# Nanobody variants against the thioesterase PaaD

The nanobody covers a patch of the thioesterase PaaD where a helical stretch near the N-terminus leads through a short loop into a strand. This surface mixes charged and polar side chains with small and hydrophobic ones.

Target sequence: MSTGSITAREMFDADQASQALGIEISELAPGSATVTVTVGETMVNGHGITHGGYVFLLADTAFALACNGYEDSAVAARADIRFLRPTRLGDTLTAVATEKARGGRSGIYDVTVRNGNTVVAEFRGDSRTITR

Starting nanobody (VHH): QVQLQESGGGLVQAGGSLRLTCALSERFRNANRLGWFRQPPGKEREFVASLRRNGGTTHYTDSVKGRFTISRDNAENTLYLQMNSLKTEDTAVYYCAAGSFTKVTTAESYSYWGQGTQVTVSS

In silico complex, binder last:
Amino acid sequence: MSTGSITAREMFDADQASQALGIEISELAPGSATVTVTVGETMVNGHGITHGGYVFLLADTAFALACNGYEDSAVAARADIRFLRPTRLGDTLTAVATEKARGGRSGIYDVTVRNGNTVVAEFRGDSRTITR
Amino acid sequence: QVQLQESGGGLVQAGGSLRLTCALSERFRNANRLGWFRQPPGKEREFVASLRRNGGTTHYTDSVKGRFTISRDNAENTLYLQMNSLKTEDTAVYYCAAGSFTKVTTAESYSYWGQGTQVTVSS
């Protein structure tokens, strides 16, 4: 396991929302991150299908970790998601964030969310470093 | 402020039992991974046991399987290590730890540590 950024790790350790859902980090390095979650009862609708907002939150968490793997803190400037397949109670989802471009104060990150080997969502986030 | 506080260590004869307690501050109520490590005299800190908050999945190092049990009391916000059939090689400073990484057997996966409690097993 990579120990790339103490700032990203510290940000996640303070994230009560992500921890309450059971989101865990399996890989962390500057510009990349992998997180997992098992879909719980509080995350599904009446048909047992995961609310898209939680899939977005998982992807957003991976994005935030990846872009905060450098010295300067970064915030989201824009994000979008394409939901490709439903997921259900008990599924374990993996979100992998990869940096696609970084220049000046801006970064672009793609996050692929998988249920096993099946891609269930694609996410793109634009980051911006913040000035202290 | 103290975030993780171990207690319950002491001197015990081989074959005996001890129960270690780790009091968790409120910030760790939702911690996904809790664990126990130990540092034997003159050796590196080594993994003992871990507990996943969701599902309660546990892992143990081979040398303690069947003798040690990790558990958590959510109401008291307390992590335990029940240590039975103690051996002299169990002598160590025992540390509780909290983290959020999926790999549980490596000290680097845990960001927060207690001060440690000494366990001494005499023959």
């Amino acid at each position: 396991m990579s120990t790339g950024s103490i700032t990203a790790r510290e940000m996640f350790d303070a994230d009560q929302a992500s921890q309450a859902l059971g989101i865990e980090i399996s890989e962390l390095a500057p510009g990349s991150a992998t997180v997992t979650v098992t879909v719980g009862e509080t995350m599904v609708n009446g048909h047992g299908i995961t609310h898209g907002g939680y899939v977005f939150l998982l992807a957003d968490t991976a994005f935030a970790l990846a872009c905060n793997g450098y010295e300067d803190s970064a915030v989201a400037a824009r994000a979008d998601i394409r939901f490709l397949r439903p997921t259900r109670l008990g599924d374990t989802l993996t979100a992998v964030a990869t940096e696609k471009a970084r220049g000046g104060r801006s970064g672009i990150y793609d996050v692929t969310v998988r249920n096993g080997n099946t891609v269930v969502a694609e996410f793109r986030g634009d980051s911006r470093t913040i000035t202290r | 402020q103290v975030q993780l506080q171990e207690s319950g260590g002491g001197l015990v004869q081989a074959g005996g039992s001890l129960r270690l307690t780790c009091a968790l501050s409120e910030r760790f109520r939702n911690a996904n991974r809790l664990g126990w490590f130990r540092q034997p005299p003159g050796k590196e800190r080594e993994f003992v046991a871990s507990l996943r908050r969701n599902g309660g999945t546990t892992h143990y190092t081979d040398s303690v399987k069947g003798r040690f049990t990790i558990s958590r009391d959510n109401a008291e916000n307390t992590l335990y290590l029940q240590m039975n059939s103690l051996k002299t090689e169990d002598t160590a400073v025992y540390y509780c730890a909290a983290g959020s990484f999926t790999k549980v057997t490596t000290a680097e996966s845990y960001s927060y540590w207690g001060q440690g409690t000494q366990v001494t097993v005499s023959s």

All structures and binding outcomes here are computed rather than measured. Residues are numbered sequentially along each chain, not by an antibody scheme. Each variant is made from, and compared with, the best design so far, called the working design.

## 1. Position 111

Alanine in place of Ser111, in the nanobody's CDR3, is expected to hurt binding. The serine hydrogen-bonds to Asp13 in the target's helix. Alanine lacks the hydroxyl, and the variant cannot be placed reliably on the target, which suggests that this bond matters. The starting design is kept.

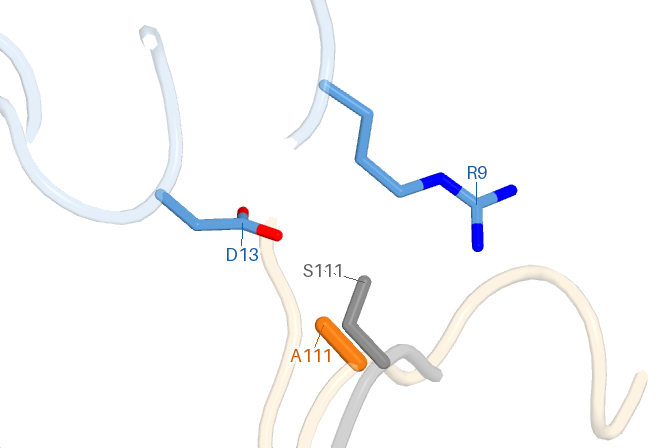
Alanine in place of Ser111 near target Arg9 and Asp13, with the old side chain gray, the new one orange and target residues blue. In every panel, a dashed line is a polar contact in that particular model; the text follows the consensus of the predictions, so the two can differ.

## 2. Position 52

With tyrosine in place of Arg52 in CDR2, the nanobody is predicted to bind worse. The arginine forms a salt bridge with Glu24 on the target's strand, which a neutral ring cannot reproduce. No dependable pose emerges, probably for that reason, and arginine stays.

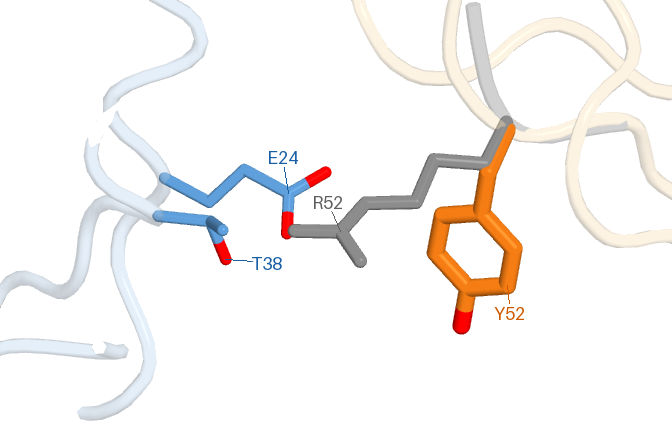
Tyrosine in place of Arg52, laid onto the earlier design's pose, with target Glu24 and Thr38.

## 3. Position 33

Leucine in place of Arg33 in CDR1 is disfavored by the calculation. This arginine also pairs with target Glu24. Leucine removes the charge and changes the shape, but the variant's pose is too uncertain to show which matters. The mutation is dropped.

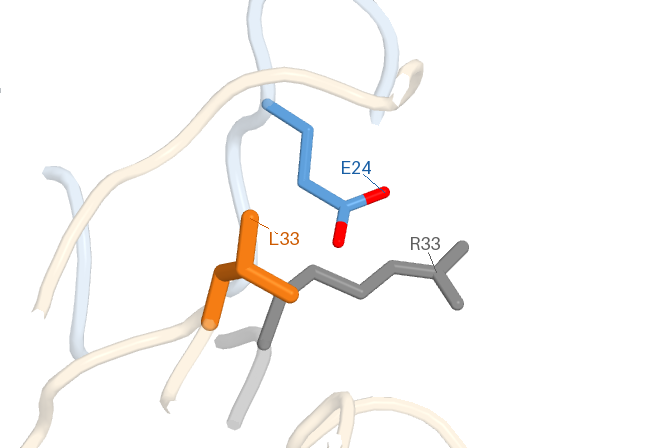
Leucine in place of Arg33, with target Glu24.

## 4. Position 109

Asparagine in place of Ser109 in CDR3 is expected to help. The serine has no stable contact with the target, whereas the longer amide just reaches Arg9 and Asp13. In CDR1, the nanobody's Asn32 gains packing and hydrogen bonds with target Gln19, so the benefit may be partly indirect. This variant becomes the working design.

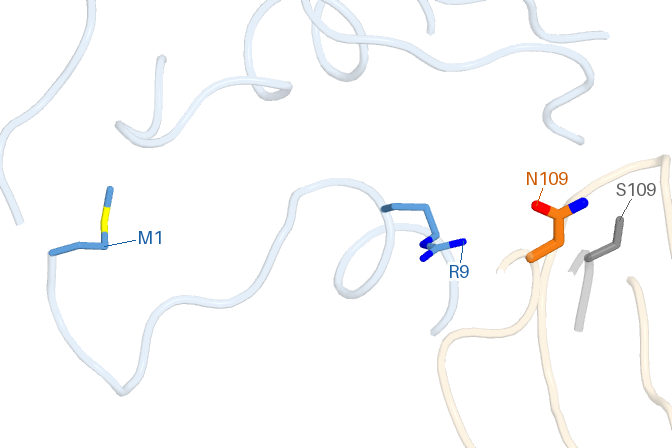
Asparagine in place of Ser109, with target Met1 and Arg9.

## 5. Positions 109 and 112

A variant with arginine in place of Asn109 and aspartate in place of Tyr112 is predicted to bind far worse. In the working design, Asn109 grazes target Arg9 and Asp13, while Tyr112 lies against Glu10, Asp13 and Ala14 and hydrogen-bonds to the Glu10 backbone. The variant has no reliable pose. Each new charge could meet a like charge on the helix, and the ring is lost too, but these effects cannot be separated. Neither mutation is kept.

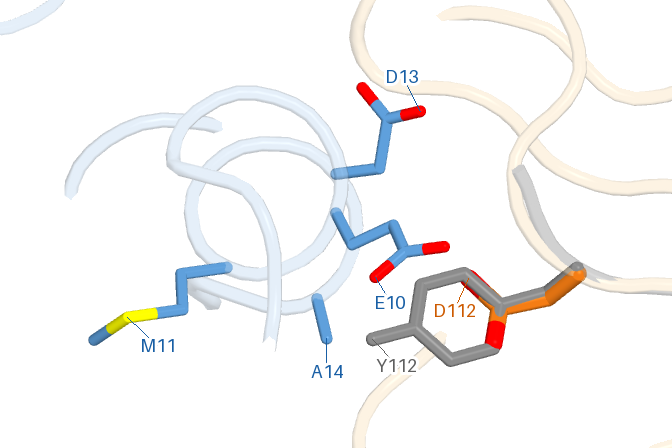
Aspartate in place of Tyr112, laid onto the earlier design's pose, with target Glu10, Met11, Asp13 and Ala14.

## 6. Position 112

Histidine in place of Tyr112 is expected to hurt. The smaller ring still touches target Asp13 but gives up Glu10 and Ala14. The nanobody's Ser100 and Ser111 also lose some contact with the helix, although its Arg27 gains a backbone hydrogen bond to Gln16. Tyrosine's longer reach seems to suit this site, and it stays.

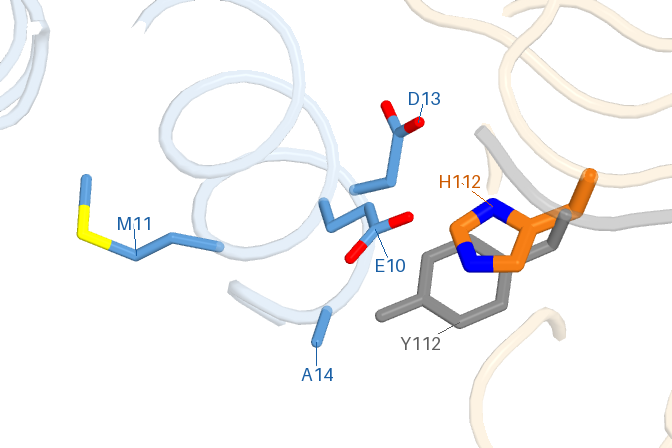
Histidine in place of Tyr112, with target Glu10, Met11, Asp13 and Ala14.

## 7. Position 111

Alanine in place of Ser111, now alongside Asn109, is again disfavored by the calculation. Here the serine rests against target Glu10 and Asp13, bonding to Asp13 through both side chain and backbone. With alanine the pose is once more uncertain, which strengthens the case for the hydroxyl. Serine is retained.

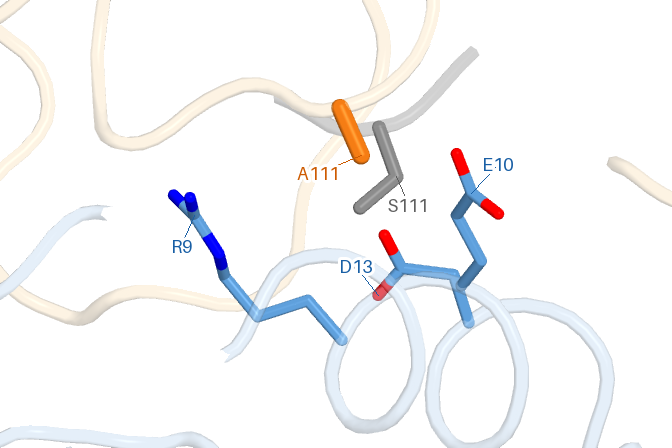
Alanine in place of Ser111, with target Arg9, Glu10 and Asp13.

## 8. Position 54

With valine in place of Asn54 in CDR2, the nanobody is predicted to bind better. Both residues only brush Gly22 in the target's loop, and the nanobody's Ser100 and Ser111 lose some contact with the helix. The contacts therefore do not explain the gain. Valine is carried forward.

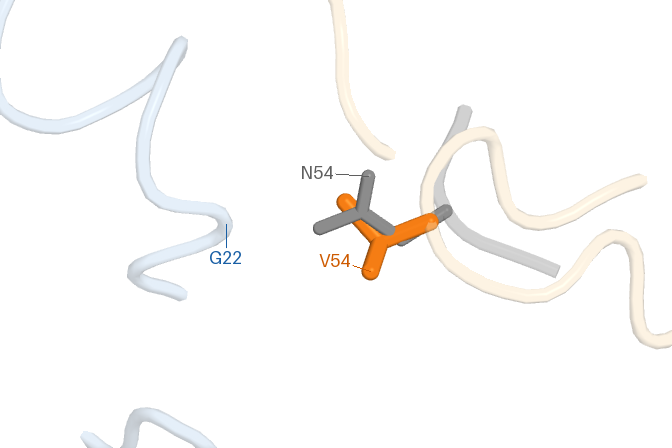
Valine in place of Asn54, with target Gly22.

## 9. Positions 27 and 30

Leucine in place of Arg27 together with threonine in place of Asn30, both in CDR1, is expected to hurt. Arg27 only skims target Ala14 and Gln16, and the leucine bonds to Gln16 through its backbone. Threonine keeps the asparagine's packing against Gln19 and Ala20 but loses its hydrogen bond to Gln16. Either mutation could be responsible, and both are dropped.

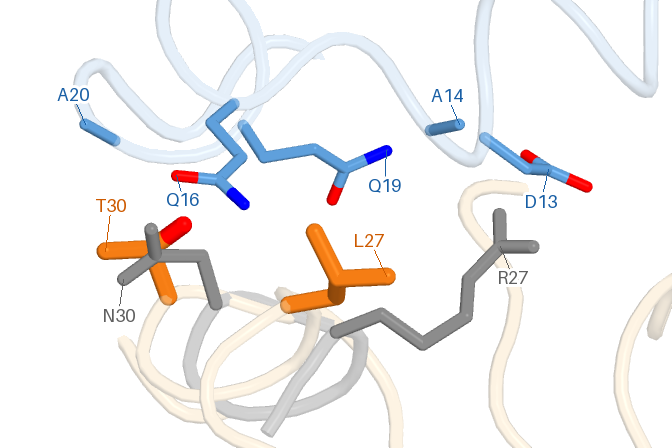
Leucine in place of Arg27 and threonine in place of Asn30, with target Asp13, Ala14, Gln16, Gln19 and Ala20.

## 10. Positions 30 and 33

A variant with leucine in place of Asn30 and isoleucine in place of Arg33 is predicted to bind far better. Leu30 rests on target Ala20, giving up the asparagine's contacts with Gln16 and Gln19. Ile33 lies against Glu24 where the arginine formed a salt bridge.

The surrounding nanobody residues adjust. Val54 settles against target Gly22, Thr102 trades packing for a hydrogen bond with Glu24, and Tyr112 bonds to the Glu10 backbone, while Asn32 loses its contacts with Ile23 and Glu24.

Neither mutation can be credited alone, but position 33 evidently need not be charged. The contrast with leucine in variant 3 may reflect isoleucine's branching or the other mutations now present. Both mutations enter the working design.

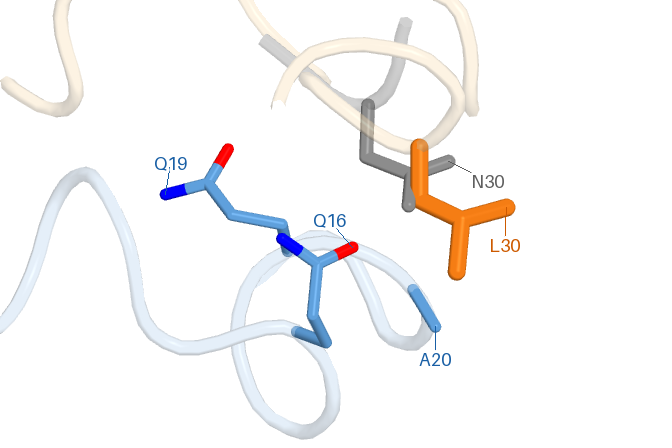
Leucine in place of Asn30, with target Gln16, Gln19 and Ala20.

## 11. Position 53

Asparagine in place of Arg53 in CDR2 leaves predicted binding about the same. The arginine hydrogen-bonds to the backbone of target Gln19 and Ala20, whereas the shorter asparagine makes no lasting contact. The nanobody's Val54 gains contact with Leu21, and its Tyr112 loses the bond to Glu10. The arginine's bonds appear dispensable, but the working design is unchanged.

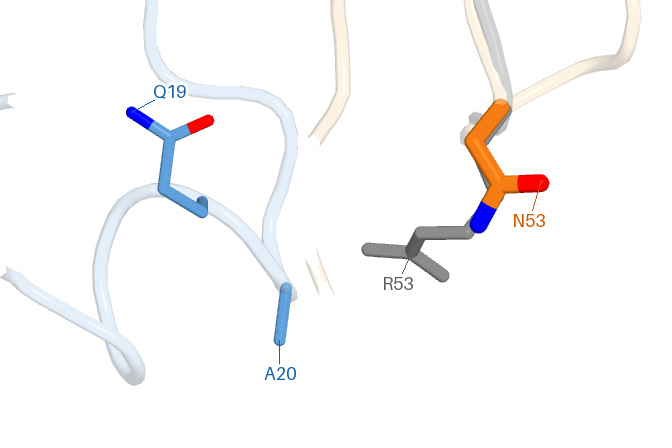
Asparagine in place of Arg53, with target Gln19 and Ala20.

## 12. Position 27

Lysine in place of Arg27 is expected to make little difference. Both residues bond to target Gln16 through their backbone, which plausibly explains the tolerance. The nanobody's Tyr112 adds contact with Ala14 to no clear benefit, and arginine stays.

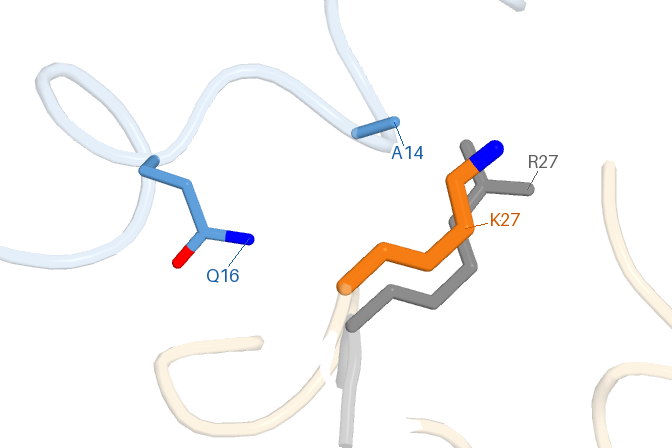
Lysine in place of Arg27, with target Ala14 and Gln16.

## 13. Position 54

Histidine in place of Val54 is disfavored by the calculation. Both side chains lie against target Gly22, so the contacts offer no explanation. Since valine also outperforms asparagine, a compact nonpolar group may suit the exposed glycine best. Valine remains.

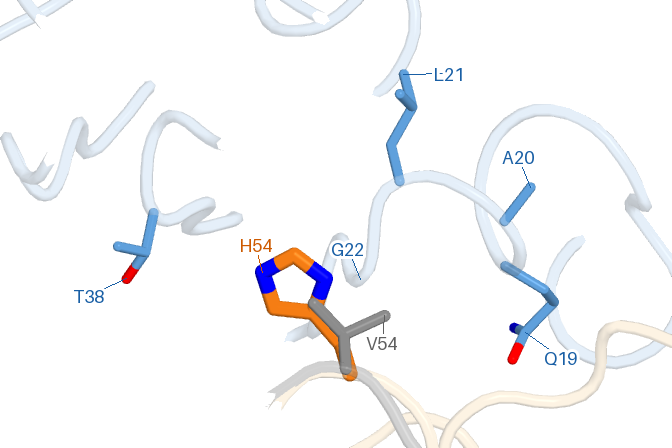
Histidine in place of Val54, with target Gln19, Ala20, Leu21, Gly22 and Thr38.

## 14. Position 111

With lysine in place of Ser111, the nanobody is predicted to bind worse. The serine now hydrogen-bonds to target Arg9 and Asp13, and lysine exchanges these bonds for packing and a salt bridge with Glu10. The nanobody's Ser100 also loses its bond to Gln19, and Tyr112 its bond to Glu10. As with alanine, losing the small hydroxyl is the likely cost, and serine is kept.

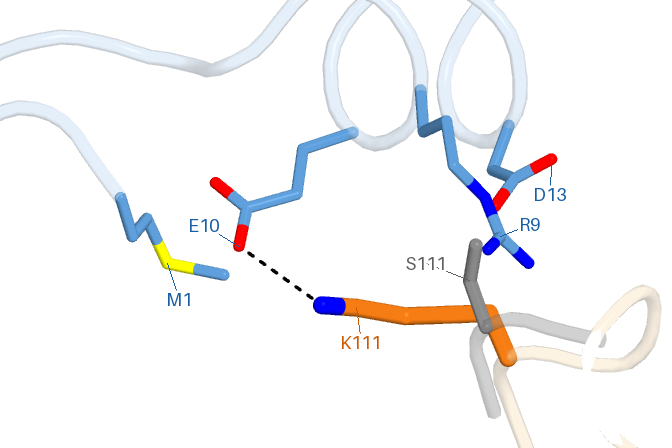
Lysine in place of Ser111, with target Met1, Arg9, Glu10 and Asp13.

## 15. Positions 30 and 52

Asparagine in place of Leu30 with lysine in place of Arg52 is about neutral in the calculation. Asn30 keeps contact with target Ala20 and restores the hydrogen bond to Gln16. Lys52 lies against Glu24 and preserves the salt bridge, while the nanobody's Tyr112 loses its bond to Glu10. Unless the mutations offset each other, position 52 accepts either positive residue and leucine is not essential at 30. Neither is adopted.

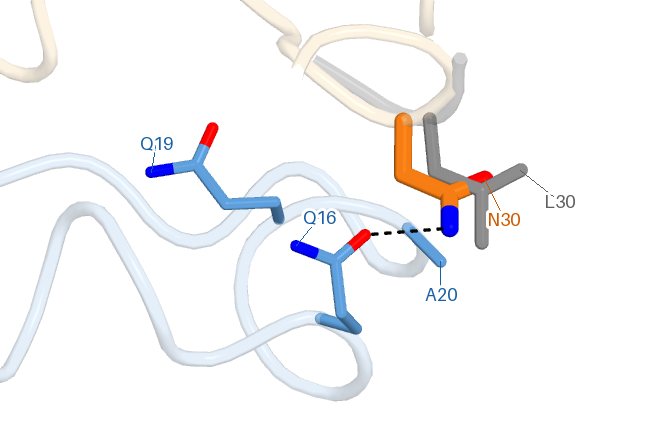
Asparagine in place of Leu30, with target Gln16, Gln19 and Ala20.

## 16. Position 99

Lysine in place of Gly99 in CDR3 is expected to hurt badly. The glycine makes only glancing contact with target Asp13 and Gln19, and the variant has no trustworthy pose. A long side chain may not fit here, even near an acid, or the loop may need glycine's backbone freedom. Glycine stays.

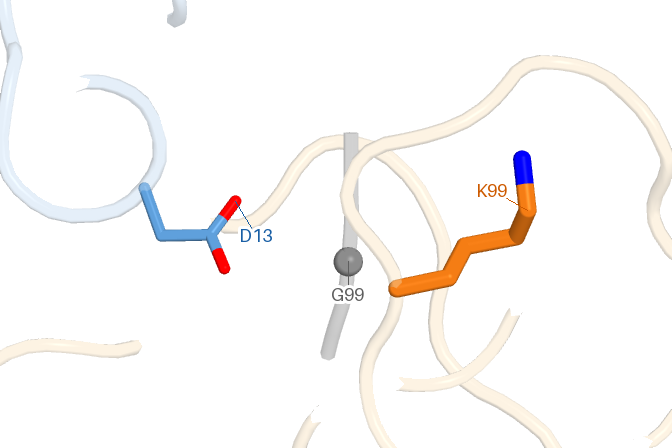
Lysine in place of Gly99, with target Asp13.

## 17. Position 52

Glutamate in place of Arg52 is strongly disfavored by the calculation. It replaces the salt-bridge partner of target Glu24 with a like charge, and the variant cannot be placed with confidence. Repulsion would explain a large penalty, consistent with the results for tyrosine and lysine. Arginine is retained.

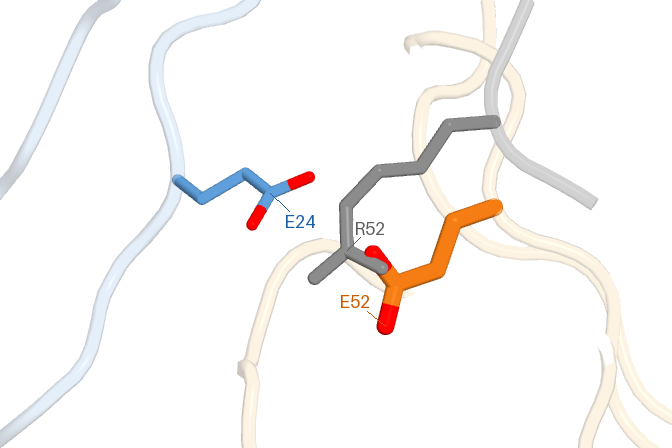
Glutamate in place of Arg52, with target Glu24.

## The final design

Variant 10 is the best overall, carrying Leu30, Ile33, Val54 and Asn109. It is predicted to bind far better than the starting nanobody, and its interface is modelled with confidence.

Final sequence: QVQLQESGGGLVQAGGSLRLTCALSERFRLANILGWFRQPPGKEREFVASLRRVGGTTHYTDSVKGRFTISRDNAENTLYLQMNSLKTEDTAVYYCAAGSFTKVTTAENYSYWGQGTQVTVSS

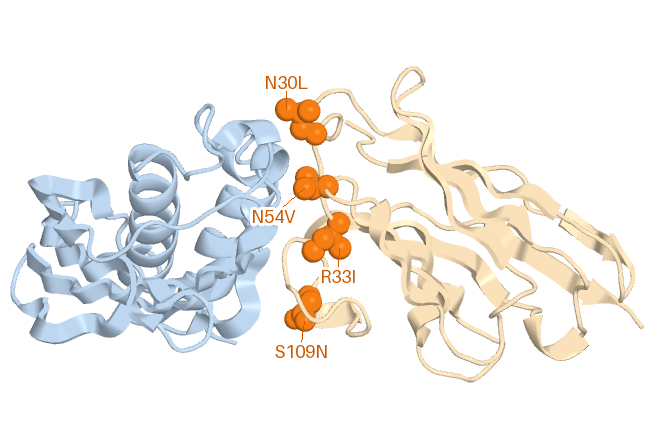
The whole final complex, with the target pale blue, the nanobody pale orange and the side chains that differ from the start as orange spheres.

## What the predictions favor

Along the target's strand, the predictions favor a positive residue at nanobody position 52, paired with Glu24. Nanobody Ser100 and Thr102 form backbone-to-backbone bonds with target Ile25, and Phe101 sits against Arg9, Ile25 and Leu28. These CDR3 residues hold their place from start to finish, although no variant tests them.

Against the helical stretch, the nanobody does best with serine at 111 for Arg9 and Asp13, tyrosine at 112 for Glu10 and Asp13, asparagine at 109 and glycine at 99. Around target Ala20, Gly22 and Glu24, the predictions favor nonpolar side chains: valine at 54, and leucine at 30 combined with isoleucine at 33. Positions 27 and 53 tolerate lysine and asparagine, respectively.

The changes to avoid are an acidic or aromatic replacement at 52, loss of the hydroxyl at 111, histidine at 54 or 112, and lysine at 99. Leucine at 33 in the starting design is also disfavored, as are the pairs Arg109 with Asp112 and Leu27 with Thr30. A new salt bridge does not ensure better predicted binding when it displaces well-placed hydrogen bonds.